# Substitutions in a nanobody designed against ribosomal protein uL6

The binder covered a surface of strands, loops and helix on uL6, a large ribosomal subunit protein from Mollicutes. This patch combined exposed backbone, several acidic side chains and some hydrophobic ones. The binder, a nanobody (VHH), met it with CDR2, CDR3 and part of its framework.

Target sequence: MSRIGKRIIALPEGVSANMNGNTITVTGKLGTLSLDKNPVIKVNILENQITVENTNTEKRNNKKSSSLHGTTNANISNLVTGVSKGYKKEMKIIGVGYKTKLVGNALELSLGFSHPVKFEIPEGIKIEVKKPTEFSVSGIDKVLVGNTAAKIRDFKKPEPYGGKGIRYTDEKVLRKAGKQAQ

Starting nanobody: QVQLVETGGGLVQTGGSLRLSCKASGRTFSIKAMGWFRQAPGKERDFVAKIRWLTGFRTYADSVKGRFTISRDNASNMVYLLMNNLKPEDTAVYYCAATDDMLSRFRRESDVDYWGQGTQVTVSS

Here is the predicted structure of the unmutated complex.
Amino acid sequence: MSRIGKRIIALPEGVSANMNGNTITVTGKLGTLSLDKNPVIKVNILENQITVENTNTEKRNNKKSSSLHGTTNANISNLVTGVSKGYKKEMKIIGVGYKTKLVGNALELSLGFSHPVKFEIPEGIKIEVKKPTEFSVSGIDKVLVGNTAAKIRDFKKPEPYGGKGIRYTDEKVLRKAGKQAQ
Amino acid sequence: QVQLVETGGGLVQTGGSLRLSCKASGRTFSIKAMGWFRQAPGKERDFVAKIRWLTGFRTYADSVKGRFTISRDNASNMVYLLMNNLKPEDTAVYYCAATDDMLSRFRRESDVDYWGQGTQVTVSS
Repeated sequence: MSRIGKRIIALPEGVSANMNGNTITVTGKLGTLSLDKNPVIKVNILENQITVENTNTEKRNNKKSSSLHGTTNANISNLVTGVSKGYKKEMKIIGVGYKTKLVGNALELSLGFSHPVKFEIPEGIKIEVKKPTEFSVSGIDKVLVGNTAAKIRDFKKPEPYGGKGIRYTDEKVLRKAGKQAQ
Repeated sequence: QVQLVETGGGLVQTGGSLRLSCKASGRTFSIKAMGWFRQAPGKERDFVAKIRWLTGFRTYADSVKGRFTISRDNASNMVYLLMNNLKPEDTAVYYCAATDDMLSRFRRESDVDYWGQGTQVTVSS
């Protein structure tokens, strides 16, 4: 049995959950998400909480079902957080002349290439540009927010020598000495 | 490599209902979203509905909101489109579609990695 799988998932005010077959649907003020679970994992919706049980009875499946137990709990917990609070990544760009702006449903990035990079914003993602060098990526889907932010960062990863590039606001980037060494 | 096979098309009267099914096979573990497009004669393939694989996030074209419902069954690698209150303008070839790209908007043909063969839906007056 997984230590994570045993955790009780509290449902905040305004968040509801229901089951239909192996589909768990979670609804909150920010939207609705769902998850299809493995049948070996039982999900109980009680009052204002969700619990997750491993119903495996076959020894040959113990490791797999224990992993599913923990993963299912974590995924449901993420849905609850997503529809109630949401997820957000704060990002910034370092470099002379590097900037961002919103153009329609895309983020346009000037990163020193011969042409600006145009990133189409996935549905379910909101990008807010606070300054040409500072923006945020938000949404109710934790994985989508993370992947969107990572994709944007990959357009110009921070350089080890000059520190130029796109980074998360709280990211620490080590710089190597080079031509600009003391 | 992913193969998509649609079933459930046919002829139906205005106001009627149909349920389309799509079975995914092959390297289905790479799929990040599945959905449906449709193509009326002389027109481009238009987006109908999408469901994201992990979180079930659903998106619908405005023209079908409230009438169509997309769903899936992970265990069987099936995606369904329940079409209620059908109208003559819903007449089209309906294509199952899938993408390996988590970030795909899934709105244009170029946003899709895999296509089914299509199934005809005809809504009579």

All structures and binding changes here were predicted by computation, and none was checked by experiment. Residues are numbered sequentially along each chain, not by an antibody scheme. Each step was made from, and compared with, the best design so far, called the parent.

## Step 1: L103Y/R108N

In the binder's CDR3, L103 lay against target F119, P122 and the helix residues N147, T148 and K151, while R108 formed a salt bridge with target E120. With both replaced, computed binding went down, and the starting design remained the parent.

Y103 hydrogen-bonded to the backbone of target N147 but lost F119 and T148, and N108 made no lasting contact. A poorer fit of the ring, the lost charge pair or both could have been responsible.

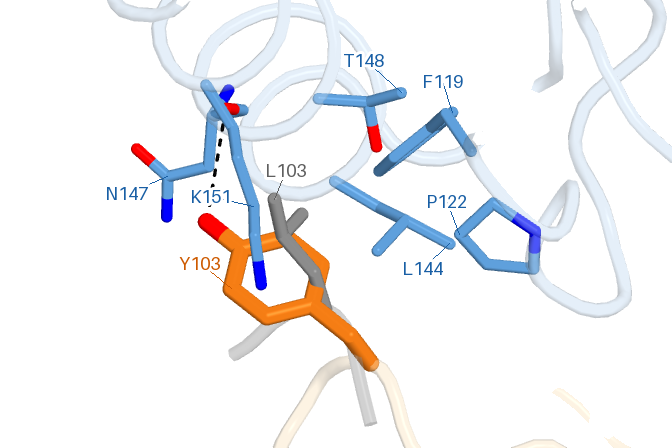
L103Y beside target F119, P122, N147, T148 and K151, with the old side chain gray, the new one orange and target residues blue. In every panel, a dashed line is a polar contact in that particular model; only those that persist from model to model count as bonds in the text.

## Step 2: T55S/F57Y

Binder T55, in CDR2, paired backbone to backbone with target S34, hydrogen-bonded to D141 and touched L79. Nearby, binder F57 rested on target L33, G124 and I140. The modelled interface improved, and this variant became the parent.

S55 kept the hydrogen bonds but no longer reached target L79, while Y57 covered the same residues as the phenylalanine. These contacts did not explain the gain, and neither substitution could be credited alone.

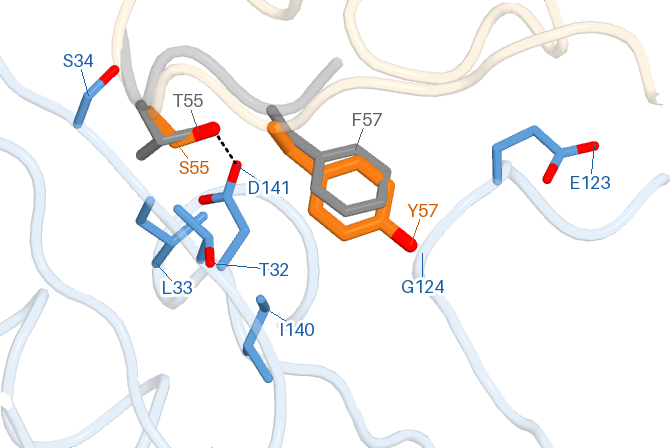
T55S and F57Y with target L33, S34, G124, I140 and D141.

## Step 3: Y57R

The ring of binder Y57, which sat on target L33, G124 and I140, was exchanged for arginine. The modelled interaction got much weaker, so the parent kept its tyrosine.

No reliable bound arrangement emerged, leaving no new contacts to inspect. A flexible, charged side chain was probably a poor substitute for a flat ring on this largely nonpolar patch.

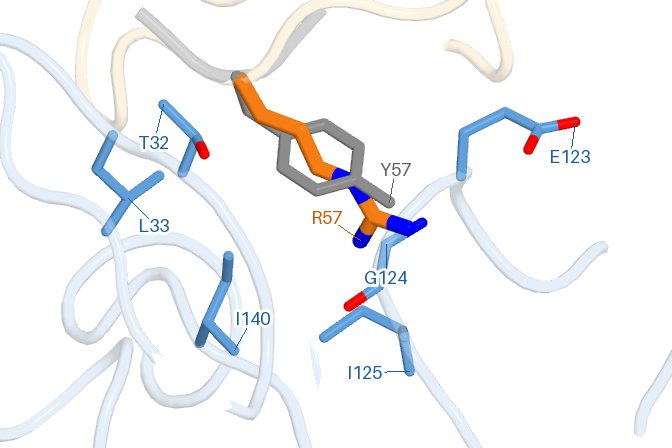
Y57R laid onto the parent's pose, near target L33, G124 and I140.

## Step 4: R105W

R105 in the binder's CDR3 lay along target E120 and I121, hydrogen-bonded to the I121 backbone and formed a salt bridge with E123. Tryptophan here was expected to reduce affinity sharply and was not carried forward.

The variant could not be placed on the target with confidence. The likely cause was the loss of arginine's positive charge and hydrogen-bond donors beside an acidic stretch.

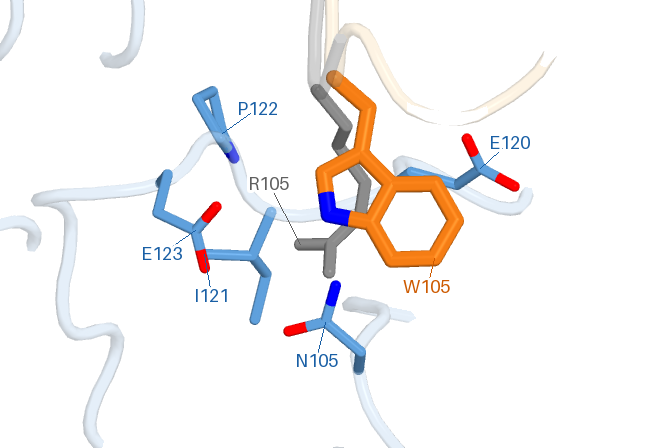
R105W in the binder, with target N105, E120, I121, P122 and E123.

## Step 5: T59Y

Binder T59, a small CDR2 residue touching target E123, became tyrosine. Computed binding fell, and the parent was retained.

Y59 still touched target E123 and added a hydrogen bond to its backbone, while binder K50 gained a salt bridge to the same glutamate. However, binder Y57 lost contact with target G124, and binder R72 lost a hydrogen bond to target S34. The larger ring may have shifted neighbouring contacts at a net cost.

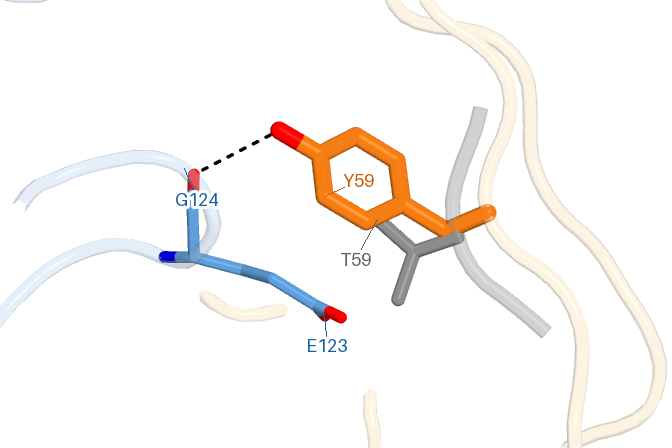
T59Y next to target E123 and G124.

## Step 6: L54Y/L103M

Binder L54 in CDR2 only grazed target S34 and L35, whereas binder L103 nestled against target P122, N147, T148 and K151. The modelled interface deteriorated badly, and both substitutions were dropped.

Y54 reached target V143, and M103 lost target K151. Binder S55 also stopped packing against target D141, and binder N74 lost its backbone hydrogen bond to target D36. Extra bulk may have displaced CDR2, although the methionine's share could not be separated.

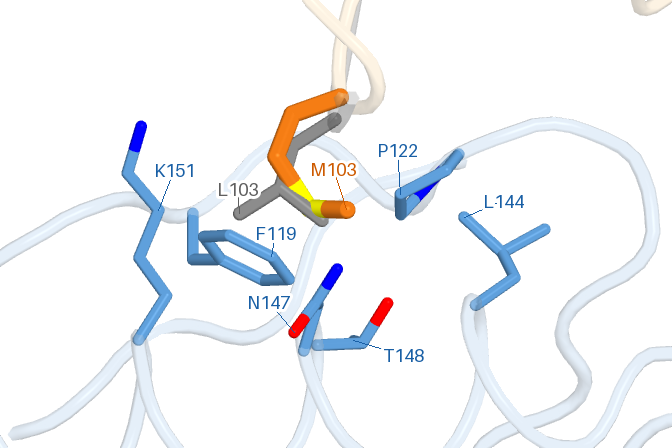
L103M among target P122, N147, T148 and K151.

## Step 7: R105H

Histidine replaced binder R105, which engaged target E120, the I121 backbone and E123. This weakened the modelled interaction, so arginine stayed.

H105 touched target E120 and I121 and hydrogen-bonded to the E120 backbone, but made no salt bridge with E123. Binder R108 also lost its bridge to target E120, and binder L103 came away from target P122. Shorter and mostly neutral, histidine probably lacked the reach and charge for this site.

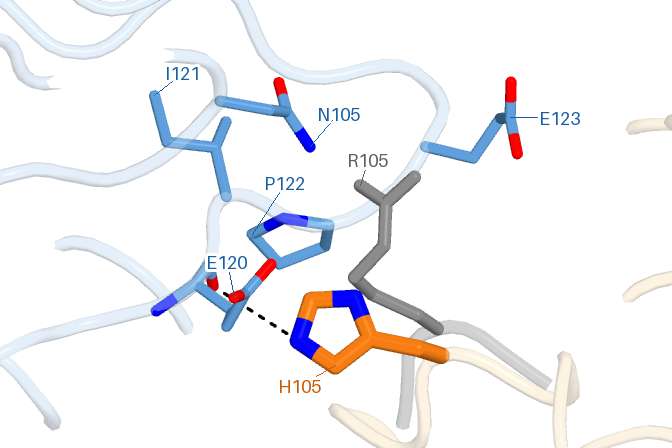
R105H with target E120, I121, P122 and E123.

## Step 8: S55T/R105K

Binder S55, hydrogen-bonded to target S34 and D141, reverted to threonine, and binder R105, spanning target E120, I121 and E123, became lysine. Computed binding went down steeply, leaving the parent in place.

T55 kept the hydrogen bonds and regained target L79, but K105 merely touched target E120. This suggested that charge alone could not replace arginine's broad guanidinium group, though the lysine was not tested separately.

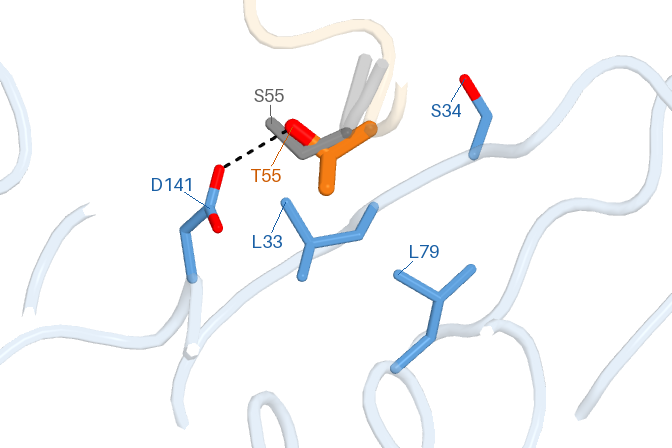
S55T with target L33, S34, L79 and D141.

## Step 9: S55T/R108K

The same reversion beside target S34 and D141 was combined with lysine in place of binder R108, the salt-bridge partner of target E120. The pair was expected to reduce affinity and was discarded.

T55 again added contact with target L79, while K108 only brushed E120. The shorter lysine may have been unable to hold the bridge, but a cost from threonine was also possible.

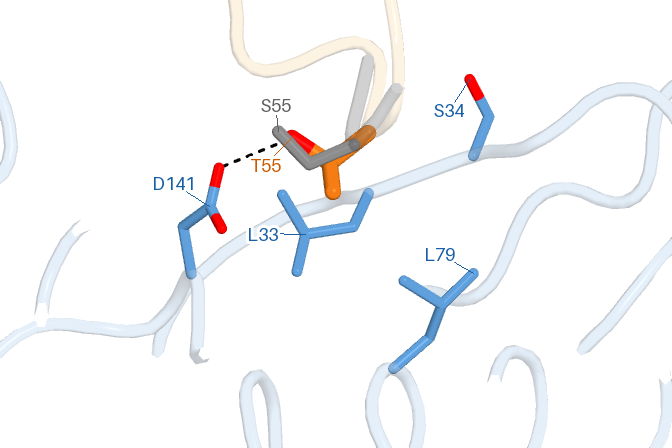
S55T shown against target L33, S34, L79 and D141.

## Step 10: L103I/R108K

Binder L103, seated on target P122, N147, T148 and K151, became isoleucine, and binder R108, paired with target E120, became lysine. The modelled interaction got weaker, and neither was kept.

I103 preserved the leucine's contacts and added target F119, whereas K108 had no persistent partner. The missing salt bridge was a plausible cause, as in the previous step, although isoleucine's different branching could also have mattered.

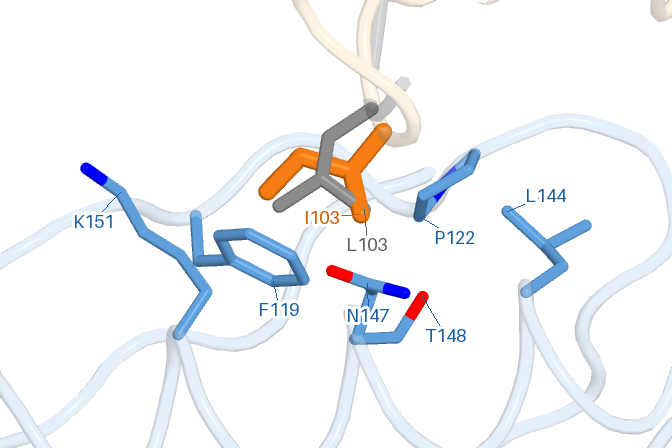
L103I among target F119, P122, N147, T148 and K151.

## Step 11: Y57W/R105D

Tryptophan replaced binder Y57 over target L33, G124 and I140, and aspartate replaced binder R105 beside target E120, I121 and E123. A large drop in computed binding followed, and the parent stood.

The prediction gave no trustworthy pose. Aspartate would probably be repelled by the target's glutamates, and any effect of the larger ring could not be distinguished from that.

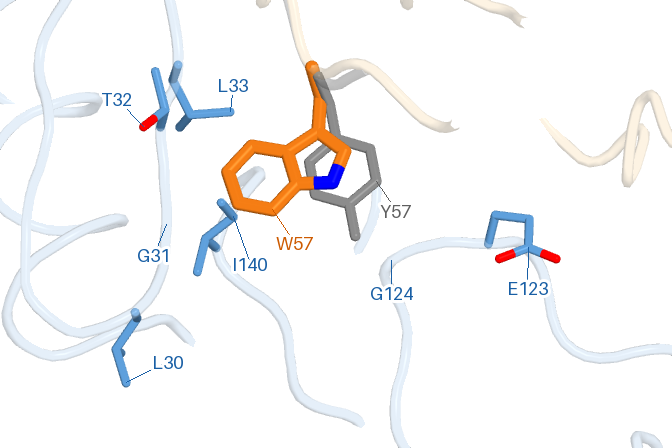
Y57W laid onto the parent's pose, near target T32, L33, G124 and I140.

## Step 12: R52L

In the binder's CDR2, R52 hydrogen-bonded to the backbone of target E123 and leaned on L144. Leucine at this position was expected to enhance affinity, and the variant became the new parent.

L52 made only light contact with target D141 and L144, and binder M102 lost its contact with target N147. The contacts offered no clear explanation. Possibly a compact nonpolar side chain was less costly to bury beside target L144 than a charged one.

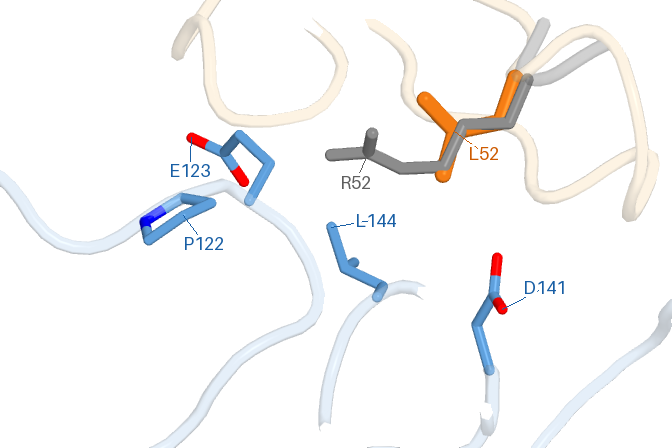
R52L with target P122, E123, D141 and L144.

## Step 13: G56H/M102Y/R105W

Binder G56 skimmed target T32 and S34, and binder M102 covered target V143 and L144. Binder R105 touched target N105 and E120 and bonded to I121 and E123. With all three substituted, the modelled interface deteriorated greatly, and the parent was unchanged.

H56 took over the backbone pairing with target S34 from binder S55, suggesting that CDR2 had slipped along the strand. Y102 left target V143 and hydrogen-bonded to N147, while W105 bonded to target E120 instead of I121 and E123. R105W had already been damaging alone, but the other substitutions may have contributed.

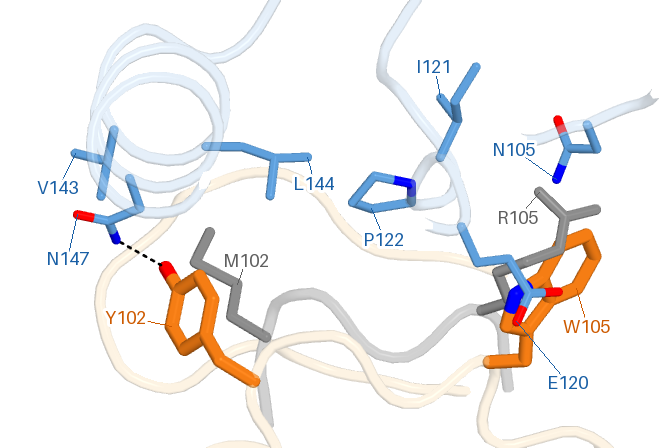
M102Y and R105W with target E120, I121, V143, L144 and N147.

## Step 14: A33I/W53R/D100S

Binder A33 in CDR1, W53 in CDR2 and D100 in CDR3 had no sustained contact with the target. Computed binding went up when they were replaced, and all three substitutions entered the parent.

The new residues made no stable contact either. Elsewhere, binder K50 gained a salt bridge with target E123 as binder T59 lost contact with it. The benefit was presumably indirect, through loop shape or a more positive charge near an acidic surface, and could not be assigned to one substitution.

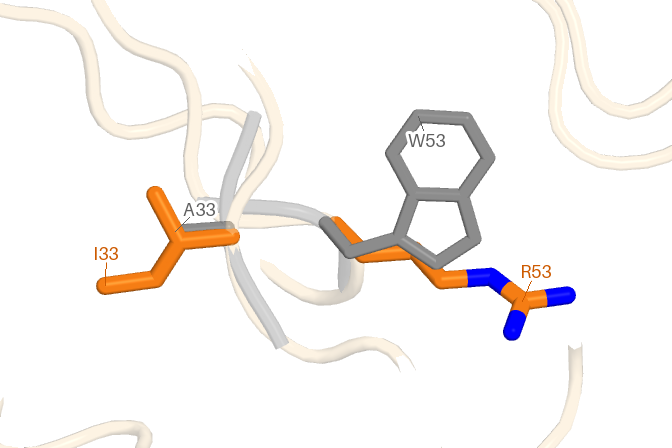
A33I and W53R, with no target residue close enough to be drawn.

## Step 15: F29S/L54Q/E109P

Binder F29 in CDR1 and E109 in CDR3 lacked regular target partners, and binder L54 lightly touched target S34 and L35. The modelled interaction stayed about as strong, so the parent was kept.

S29 and P109 remained unengaged, Q54 grazed target S34, L35 and V143, and binder R107 gained packing against target E123. These peripheral positions appeared to tolerate the combination.

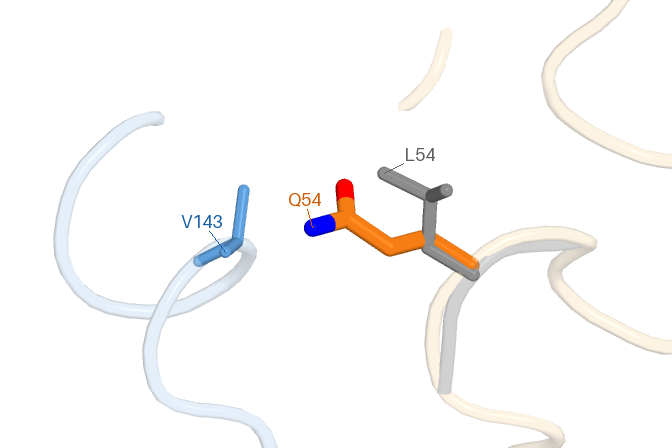
L54Q near target V143.

## Step 16: L54Q

Binder L54, at the fringe of target S34 and L35, became glutamine on its own. Computed binding was essentially unchanged, and leucine was retained.

Q54 again made only glancing contact with target S34, L35 and V143, probably too little for its polarity to matter.

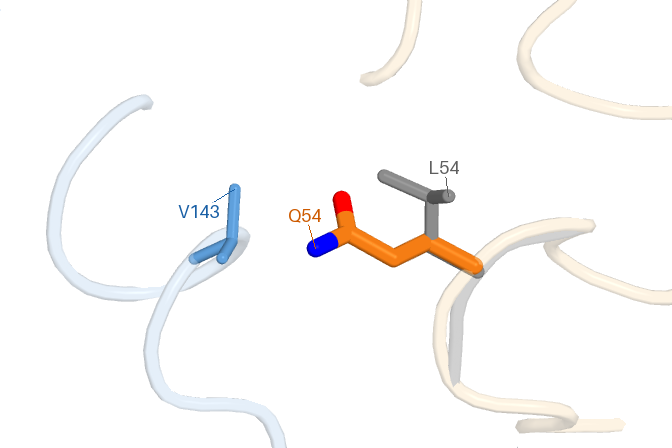
The single substitution L54Q beside target V143.

## The resulting design: A33I/R52L/W53R/T55S/F57Y/D100S

The best design was the parent from step 14, which also carried the substitutions from steps 2 and 12. Its computed binding was far stronger than that of the starting nanobody, and its interface was predicted with confidence.

Final sequence: QVQLVETGGGLVQTGGSLRLSCKASGRTFSIKIMGWFRQAPGKERDFVAKILRLSGYRTYADSVKGRFTISRDNASNMVYLLMNNLKPEDTAVYYCAATSDMLSRFRRESDVDYWGQGTQVTVSS

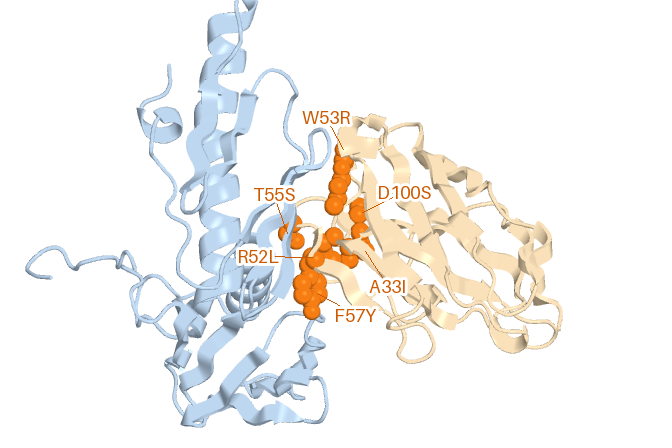
The whole final complex, with the target pale blue, the binder pale orange and side chains that differ from the start as orange spheres.

## What the predictions favored on uL6

The target's acidic E120 and E123 favored positive partners: binder K50, R105 and R107 paired with E123, and binder R108 with E120. Arginine at binder position 105 had the strongest support, since it also bonded to the target I121 backbone and every variant replacing it lowered computed binding. Arginine also seemed preferable at 108, although it was only replaced in combinations.

In CDR2, the predictions favored an aromatic ring, tyrosine in the best design, at position 57 over target L33, G124 and I140. Alongside it, the small, polar S55 bonded to target S34 and D141, and leucine was preferred to arginine at 52, beside target L144. Framework R72 and N74 held the target strand around D36, while the aliphatic M102 and L103 of CDR3 covered the target helix.

The predictions argued against arginine at binder position 57, tyrosine at 59 and giving up the CDR3 salt bridges. Less certainly, they disfavored rings at 54 or 56 and replacements for M102 or L103. A new hydrogen bond brought no predicted gain when established contacts were lost with it.